The target is the allosteric (dimerisation) domain-containing protein of 2-isopropylmalate synthase LeuA from Chitinophagaceae.

Target sequence: MKNSYLMHIDEQTTQGIPLEDISFLSSFKANLLEELLEEISVVEVTLSNPGSNEVAALIKVGAQSGEYTGYSVAIRWEAAIAKAFESIRYHIDLIANSPVKENIN

Starting minibinder sequence: SEKITEEELKNIGDDQNPEKLRSLLIRAVKNGDKEALEKIINKIFKRVQDPDSALMKALKGLYESVGMEKKDEKKIEKLATRAVNAFAKIMSQ

Co-folded model of the target and the binder:
């Protein structure tokens, strides 16, 4: 994996989620954003407890075009991260995909 | 050792052939082909928006195994089977 960006992970939950597991998932999700964003320089992942049994994921991505923030809450930390990245992707994709169809490479 | 081709990578998930995906994972890890394994994992995570613990553990285990100098082939086959089963279960939902 070629990571030309810095990844900062702030694990604030009570669940003891291994930092390397957070990094593994977040690195691949961030790599998928490179399909849409040029020159990603930093990815910040913050996991916290917004209430009992839930995990909140706050994702900040710094790229050439600007800064992007995604936020999600889920029972499973993997889902919270994935949905937070997906909210960033949907926002970027909506802007970039107007009125372009999926058949254009 | 045989390199994984771009055509093989293109077909991931398209034909719903779990044995093909399992074979690709095993070949990538046995050959120490970290780049190929990363491409396979990228394609899986592109299709799975909400990975579960089973898929995560299997893929992470394969990723750790690709970097090891000495390959434990039985462990690799077991992890590849687990990854494919977890992927297929999610995709059937």
């Amino acid at each position: 994996m070629k990571n030309s960006y810095l990844m900062h992970i702030d694990e604030q939950t009570t669940q003891g989620i291994p930092l390397e597991d957070i990094s593994f998932l977040s690195s691949f999700k961030a790599n998928l954003l490179e399909e849409l964003l040029e020159e990603i320089s930093v990815v910040e992942v913050t996991l916290s407890n917004p209430g009992s049994n839930e995990v909140a994921a706050l994702i900040k991505v710094g790229a050439q075009s600007g800064e992007y923030t995604g936020y999600s809450v889920a029972i499973r930390w993997e889902a919270a991260i994935a949905k937070a990245f997906e909210s960033i992707r949907y926002h970027i994709d909506l802007i970039a995909n107007s009125p372009v169809k999926e058949n254009i490479n | 050792s045989e390199k994984i081709t771009e055509e093989e990578l293109k077909n991931i998930g398209d034909d719903q052939n779990p044995e093909k995906l399992r074979s690709l994972l095993i070949r990538a890890v046995k050959n120490g082909d970290k780049e190929a394994l990363e491409k396979i994992i990228n394609k899986i995570f592109k299709r799975v928006q909400d990975p579960d613990s089973a898929l995560m553990k299997a893929l992470k285990g394969l990723y750790e195994s690709v970097g090891m100098e000495k390959k434990d082939e039985k462990k690799i086959e077991k992890l590849a089977t687990r990854a494919v089963n977890a992927f297929a279960k999610i995709m059937s939902q």

All structures and outcomes here are computed rather than measured, and real binding may differ.

In the first round, the binder containing N42F/F45Y/K60M is predicted to bind far more loosely than the starting design, which remains the reference. Originally, binder N42 and F45 in helix 3 lie against target F28, with F45 also reaching F24 and L25, while K60 in helix 4 forms salt bridges with target E20 and D21. The mutant has no reliable modelled placement, so the loss cannot be traced to any one mutation.

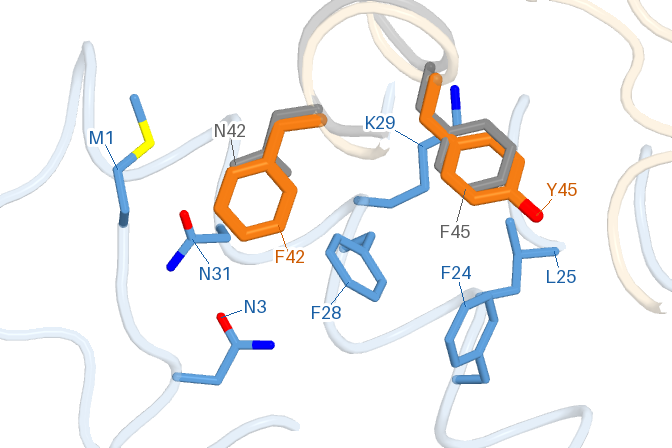
Binder F45Y and N42F near target F24, L25 and F28, with old side chains gray, new ones orange and target residues blue. Here and below, any dashes link polar atoms that lie close in one sampled model; the text follows the consensus of the predictions, so the two can differ.

The predicted binding call for D52G/L59W/K60R is a large loss. In helix 4, W59 meets target F24 as leucine did, and R60 keeps the salt bridge to D21 but not E20. Loop position 52 stays peripheral, although neighbouring binder P51 loses its backbone hydrogen bond to target R76. A bulky tryptophan or a more flexible loop might be responsible.

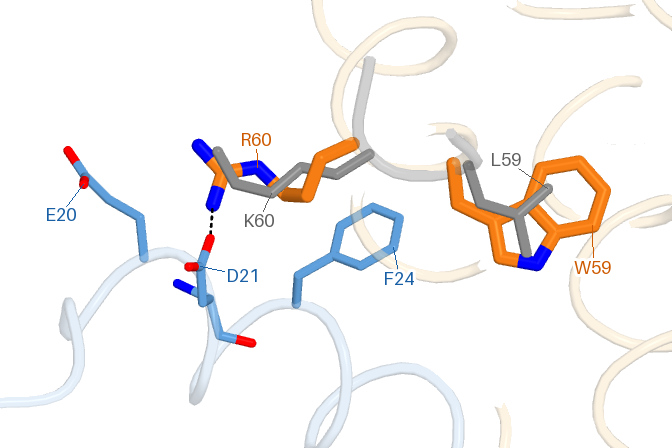
Binder K60R and L59W beside target E20, D21 and F24.

Introduce I41R/N42H/F45I and the result is a steep decline in predicted binding. All three helix 3 positions originally contact target F28, and I41 and F45 also cover F24. The mutant cannot be placed with confidence. Putting a charge against this hydrophobic patch while removing an aromatic ring is plausibly costly.

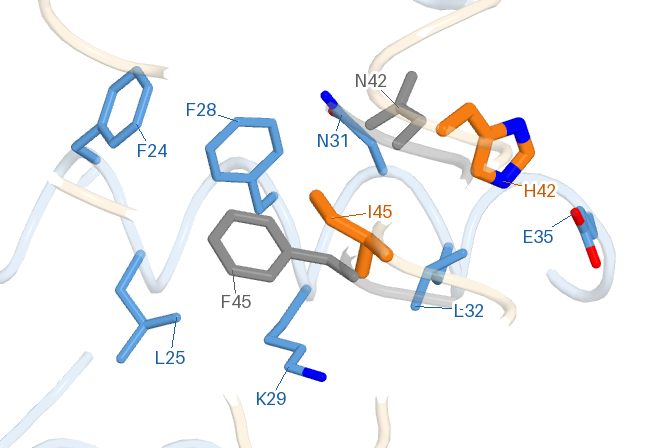
Binder F45I and N42H near target F24, L25, F28 and L32.

The next round tests E38Y/P51E/D52E, and predicted affinity worsens. Y38 in helix 3 keeps its contact with target F28 and adds a hydrogen bond to N31, loop residue E51 gains a salt bridge to target K29, and E52 remains marginal. However, binder D50 leaves target A79 and binder M56 shifts from L25 toward D21. The new polar bonds may not repay the lost packing and proline rigidity.

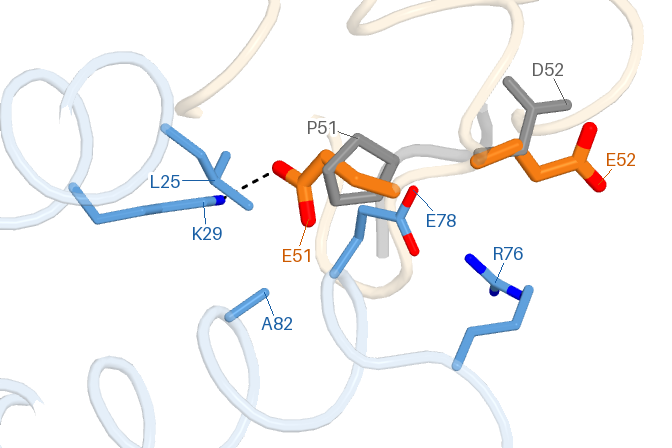
Binder P51E and D52E with target L25, K29, R76 and E78.

If the binder carries D50E/D52S/Y63I, it is expected to bind about as strongly as the reference. The longer acid at loop position 50 trades a salt bridge with target R76 for one with K83, while S52 only grazes R76. In helix 4, I63 contacts target F24 as tyrosine did. These like-for-like exchanges may explain the tie, and the starting design is kept.

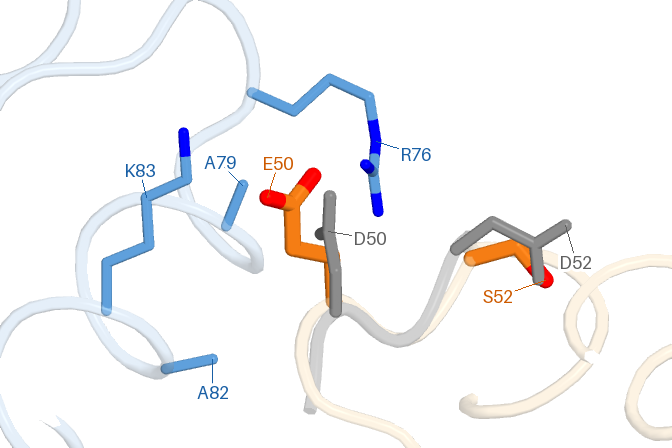
Binder D50E and D52S near target R76, A79 and K83.

The sequence containing Q49P alone binds with essentially unchanged predicted tightness. This loop position gives up contact with target E86 and makes a backbone hydrogen bond to K29. The loop appears to accommodate proline, but the mutation is not retained in this round.

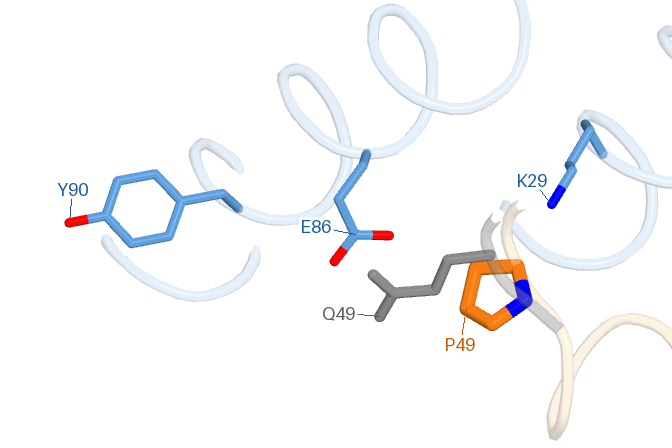
Binder Q49P with target K29, E86 and Y90.

For K10L/K46D/S53P, the computed call is no appreciable change. Position 10 in helix 1 has no consistent target contact, and position 53, at the start of helix 4, only brushes target R76 and E78. In helix 3, D46 stays against target L32 and swaps the lysine's salt bridge with E35 for one with R89. Having partners of both signs nearby may make the charge reversal tolerable.

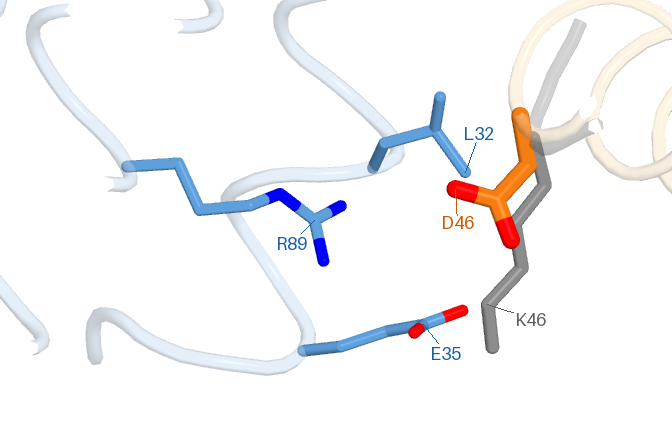
Binder K46D among target L32, E35 and R89.

Introducing S53E brings no real shift in predicted binding. Like the serine, the glutamate sits at the fringe of target R76 and E78, probably too loosely engaged for its charge to matter. Binder Y63 gains contacts with target M1 and F28, without evident benefit.

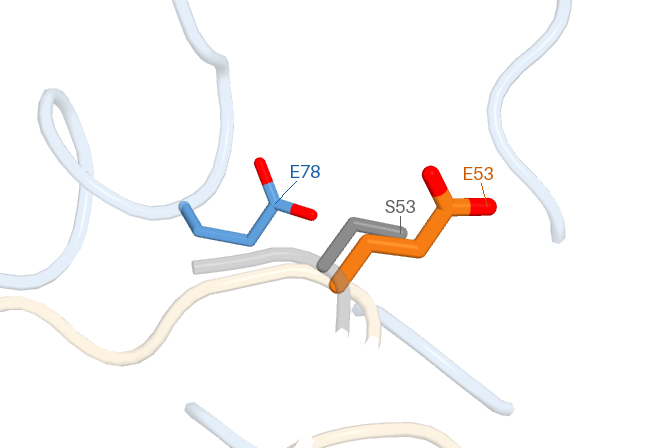
Binder S53E near target E78.

With K60L, predicted affinity is maintained. Leucine keeps the contact with target F24 but forfeits the salt bridges to E20 and D21. Binder K57, a helical turn away, now pairs with D21 and may compensate. The starting design is still the reference.

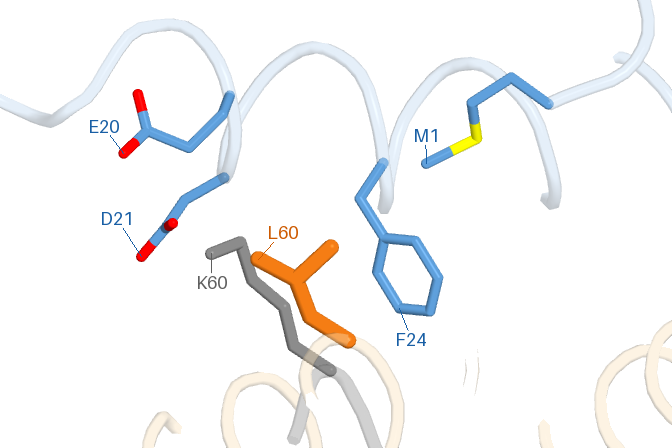
Binder K60L beside target E20, D21 and F24.

A binder carrying F45Y/V48I/L59V is expected to bind less strongly. Y45 retains target L25 and F28 but loses F24. Loop residue I48 preserves the backbone hydrogen bond to target K29, and the smaller V59 still touches F24. Binder M56 also loses F24, and E38 loses F28. Poorer coverage of the two target rings is a likely cause, though no mutation is isolated.

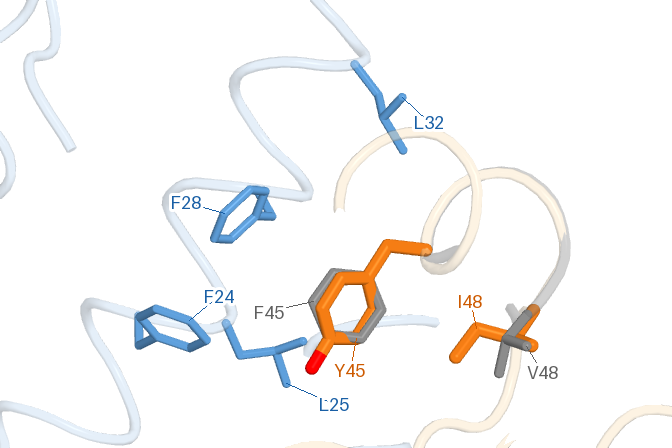
Binder F45Y and V48I near target F24, L25, F28 and L32.

The sequence containing Q49P/M56I/K60L is predicted to bind more tightly, and it becomes the reference. P49 again bonds to target K29 through its backbone. In helix 4, I56 contacts target L25 and E78, where methionine contacted F24 and L25, and L60 rests against E20, D21 and F24 without salt bridges. Binder K57 pairs with target D21, and binder S53 gains a backbone hydrogen bond to E78. Since Q49P and K60L are each neutral alone, the gain may come from M56I or from the combination, perhaps through closer seating of helix 4.

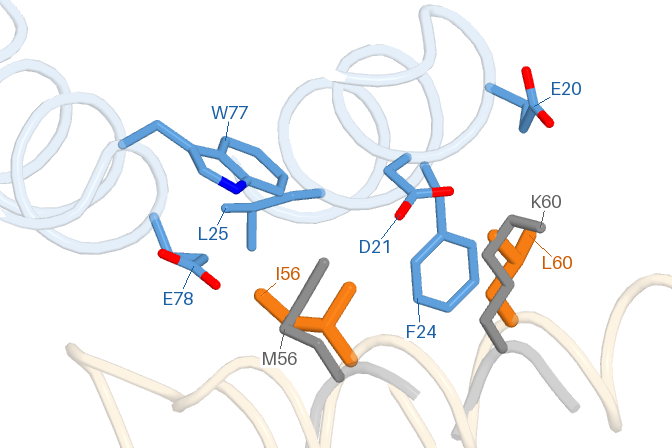
Binder K60L and M56I with target D21, F24, L25, W77 and E78.

Against this new reference, the predicted call for F45L is a loss. Phenylalanine spans target F24, L25 and F28, whereas leucine reaches only F28. This single mutation suggests that hydrophobicity alone is insufficient here, and that the ring's size and shape let it bridge the patch. Tyrosine's earlier loss of F24 hints that an added hydroxyl also fits poorly.

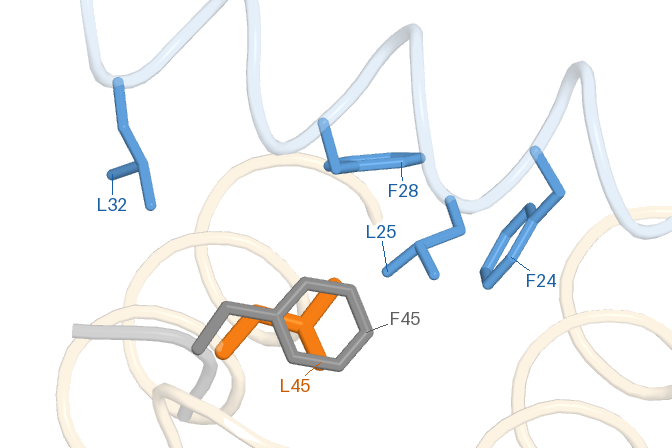
Binder F45L against target F24, L25 and F28.

Introduce E38Q/N42A/L59M and predicted binding declines. Q38 still touches target M1 and F28 but lacks the glutamate's hydrogen bond to the M1 backbone. A42 remains on target F28 and M59 on F24. The contacts change little and do not clearly explain the result, although alanine offers less surface and methionine is more flexible than leucine.

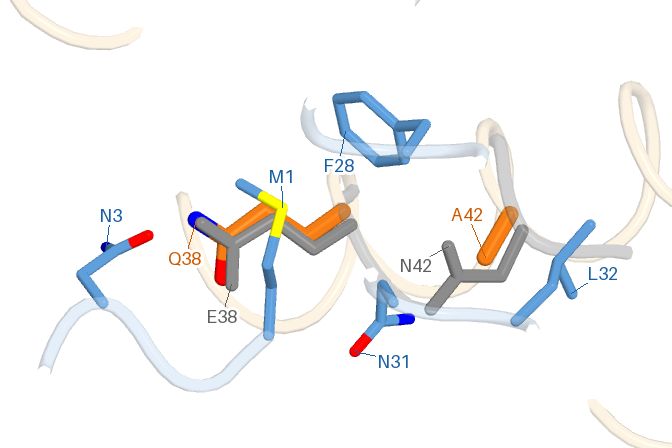
Binder E38Q and N42A near target M1, F28 and L32.

The next mutation is K57R, and predicted affinity improves. Arginine in helix 4 keeps the lysine's salt bridge to target D21 and also packs against that residue. Its broad, flat guanidinium group probably engages the carboxylate more fully. K57R is carried forward into the reference.

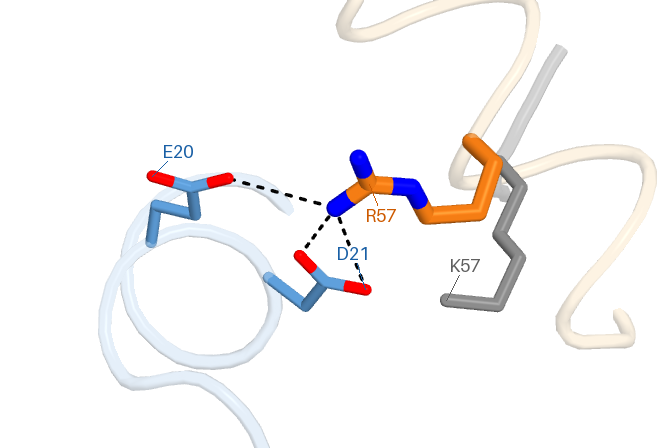
Binder K57R beside target E20 and D21.

If this binder is given S53E, it is expected to bind far less strongly. The backbone hydrogen bond from S53 to target E78 disappears, and the glutamate puts a negative charge close to that acid. The same mutation is neutral in the starting design, where position 53 hardly meets the target. Closer seating seems to have turned a harmless charge into a repulsive one, and serine is kept.

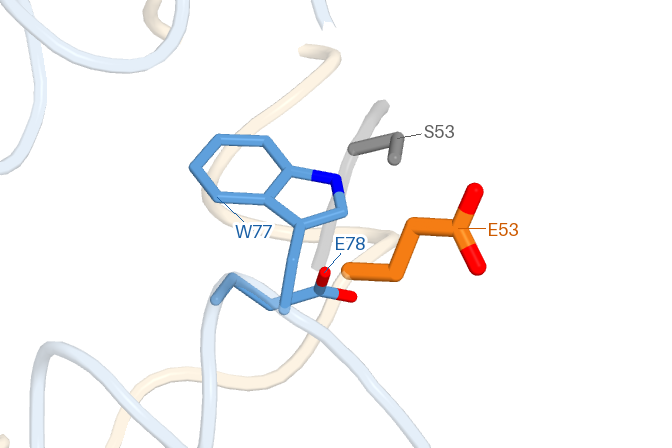
Binder S53E near target W77 and E78.

The sequence containing D52N binds with about the same predicted tightness, so the reference stands. Aspartate and asparagine both only skim target R76 and E78, which suggests that charge at this loop position contributes little.

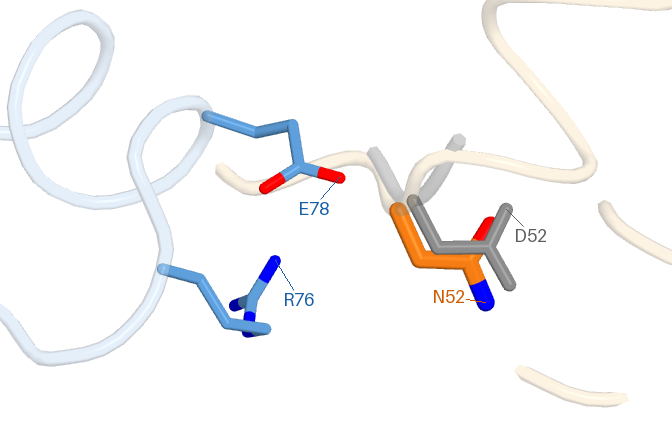
Binder D52N near target R76 and E78.

The best design overall carries Q49P/M56I/K57R/K60L. It is predicted to bind far better than the starting design, and its interface is modelled with confidence.

Final sequence: SEKITEEELKNIGDDQNPEKLRSLLIRAVKNGDKEALEKIINKIFKRVPDPDSALIRALLGLYESVGMEKKDEKKIEKLATRAVNAFAKIMSQ

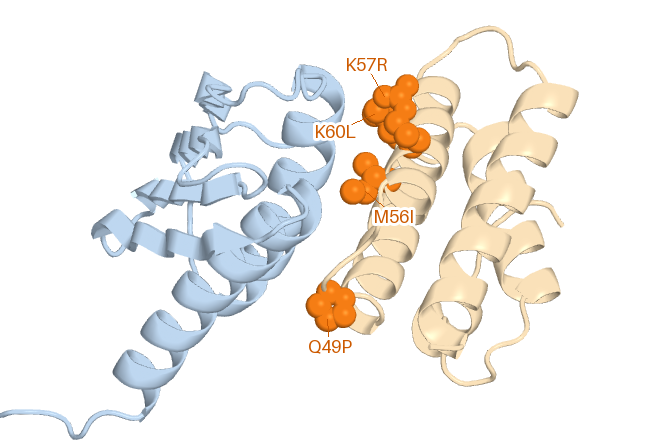
The whole final complex, with the target pale blue, the binder pale orange and side chains that differ from the start as orange spheres.

The predictions favor a binder that covers the target's hydrophobic F24, L25 and F28. Phenylalanine at binder position 45 is the best-supported requirement, surrounded by nonpolar packing from I41, L59, L60 and Y63. Isoleucine at 56 extends this surface toward target W77 and E78, although it is tested only alongside P49 and L60.

Around that core, the predictions favor arginine at binder position 57 against target D21, and a small, uncharged serine at 53 beside target E78. Binder P49 and P51 hold target K29 and R76 through backbone hydrogen bonds. An acid at 50 and a charge of either sign at 46 find salt-bridge partners, while 52 tolerates a change from acid to amide.

The changes to avoid are a smaller side chain at binder position 45 and an acid at 53 once it lies close to target E78. On the weaker evidence of combined mutations, the predictions also disfavor tyrosine at 45 and replacing I41, N42, P51 or L59.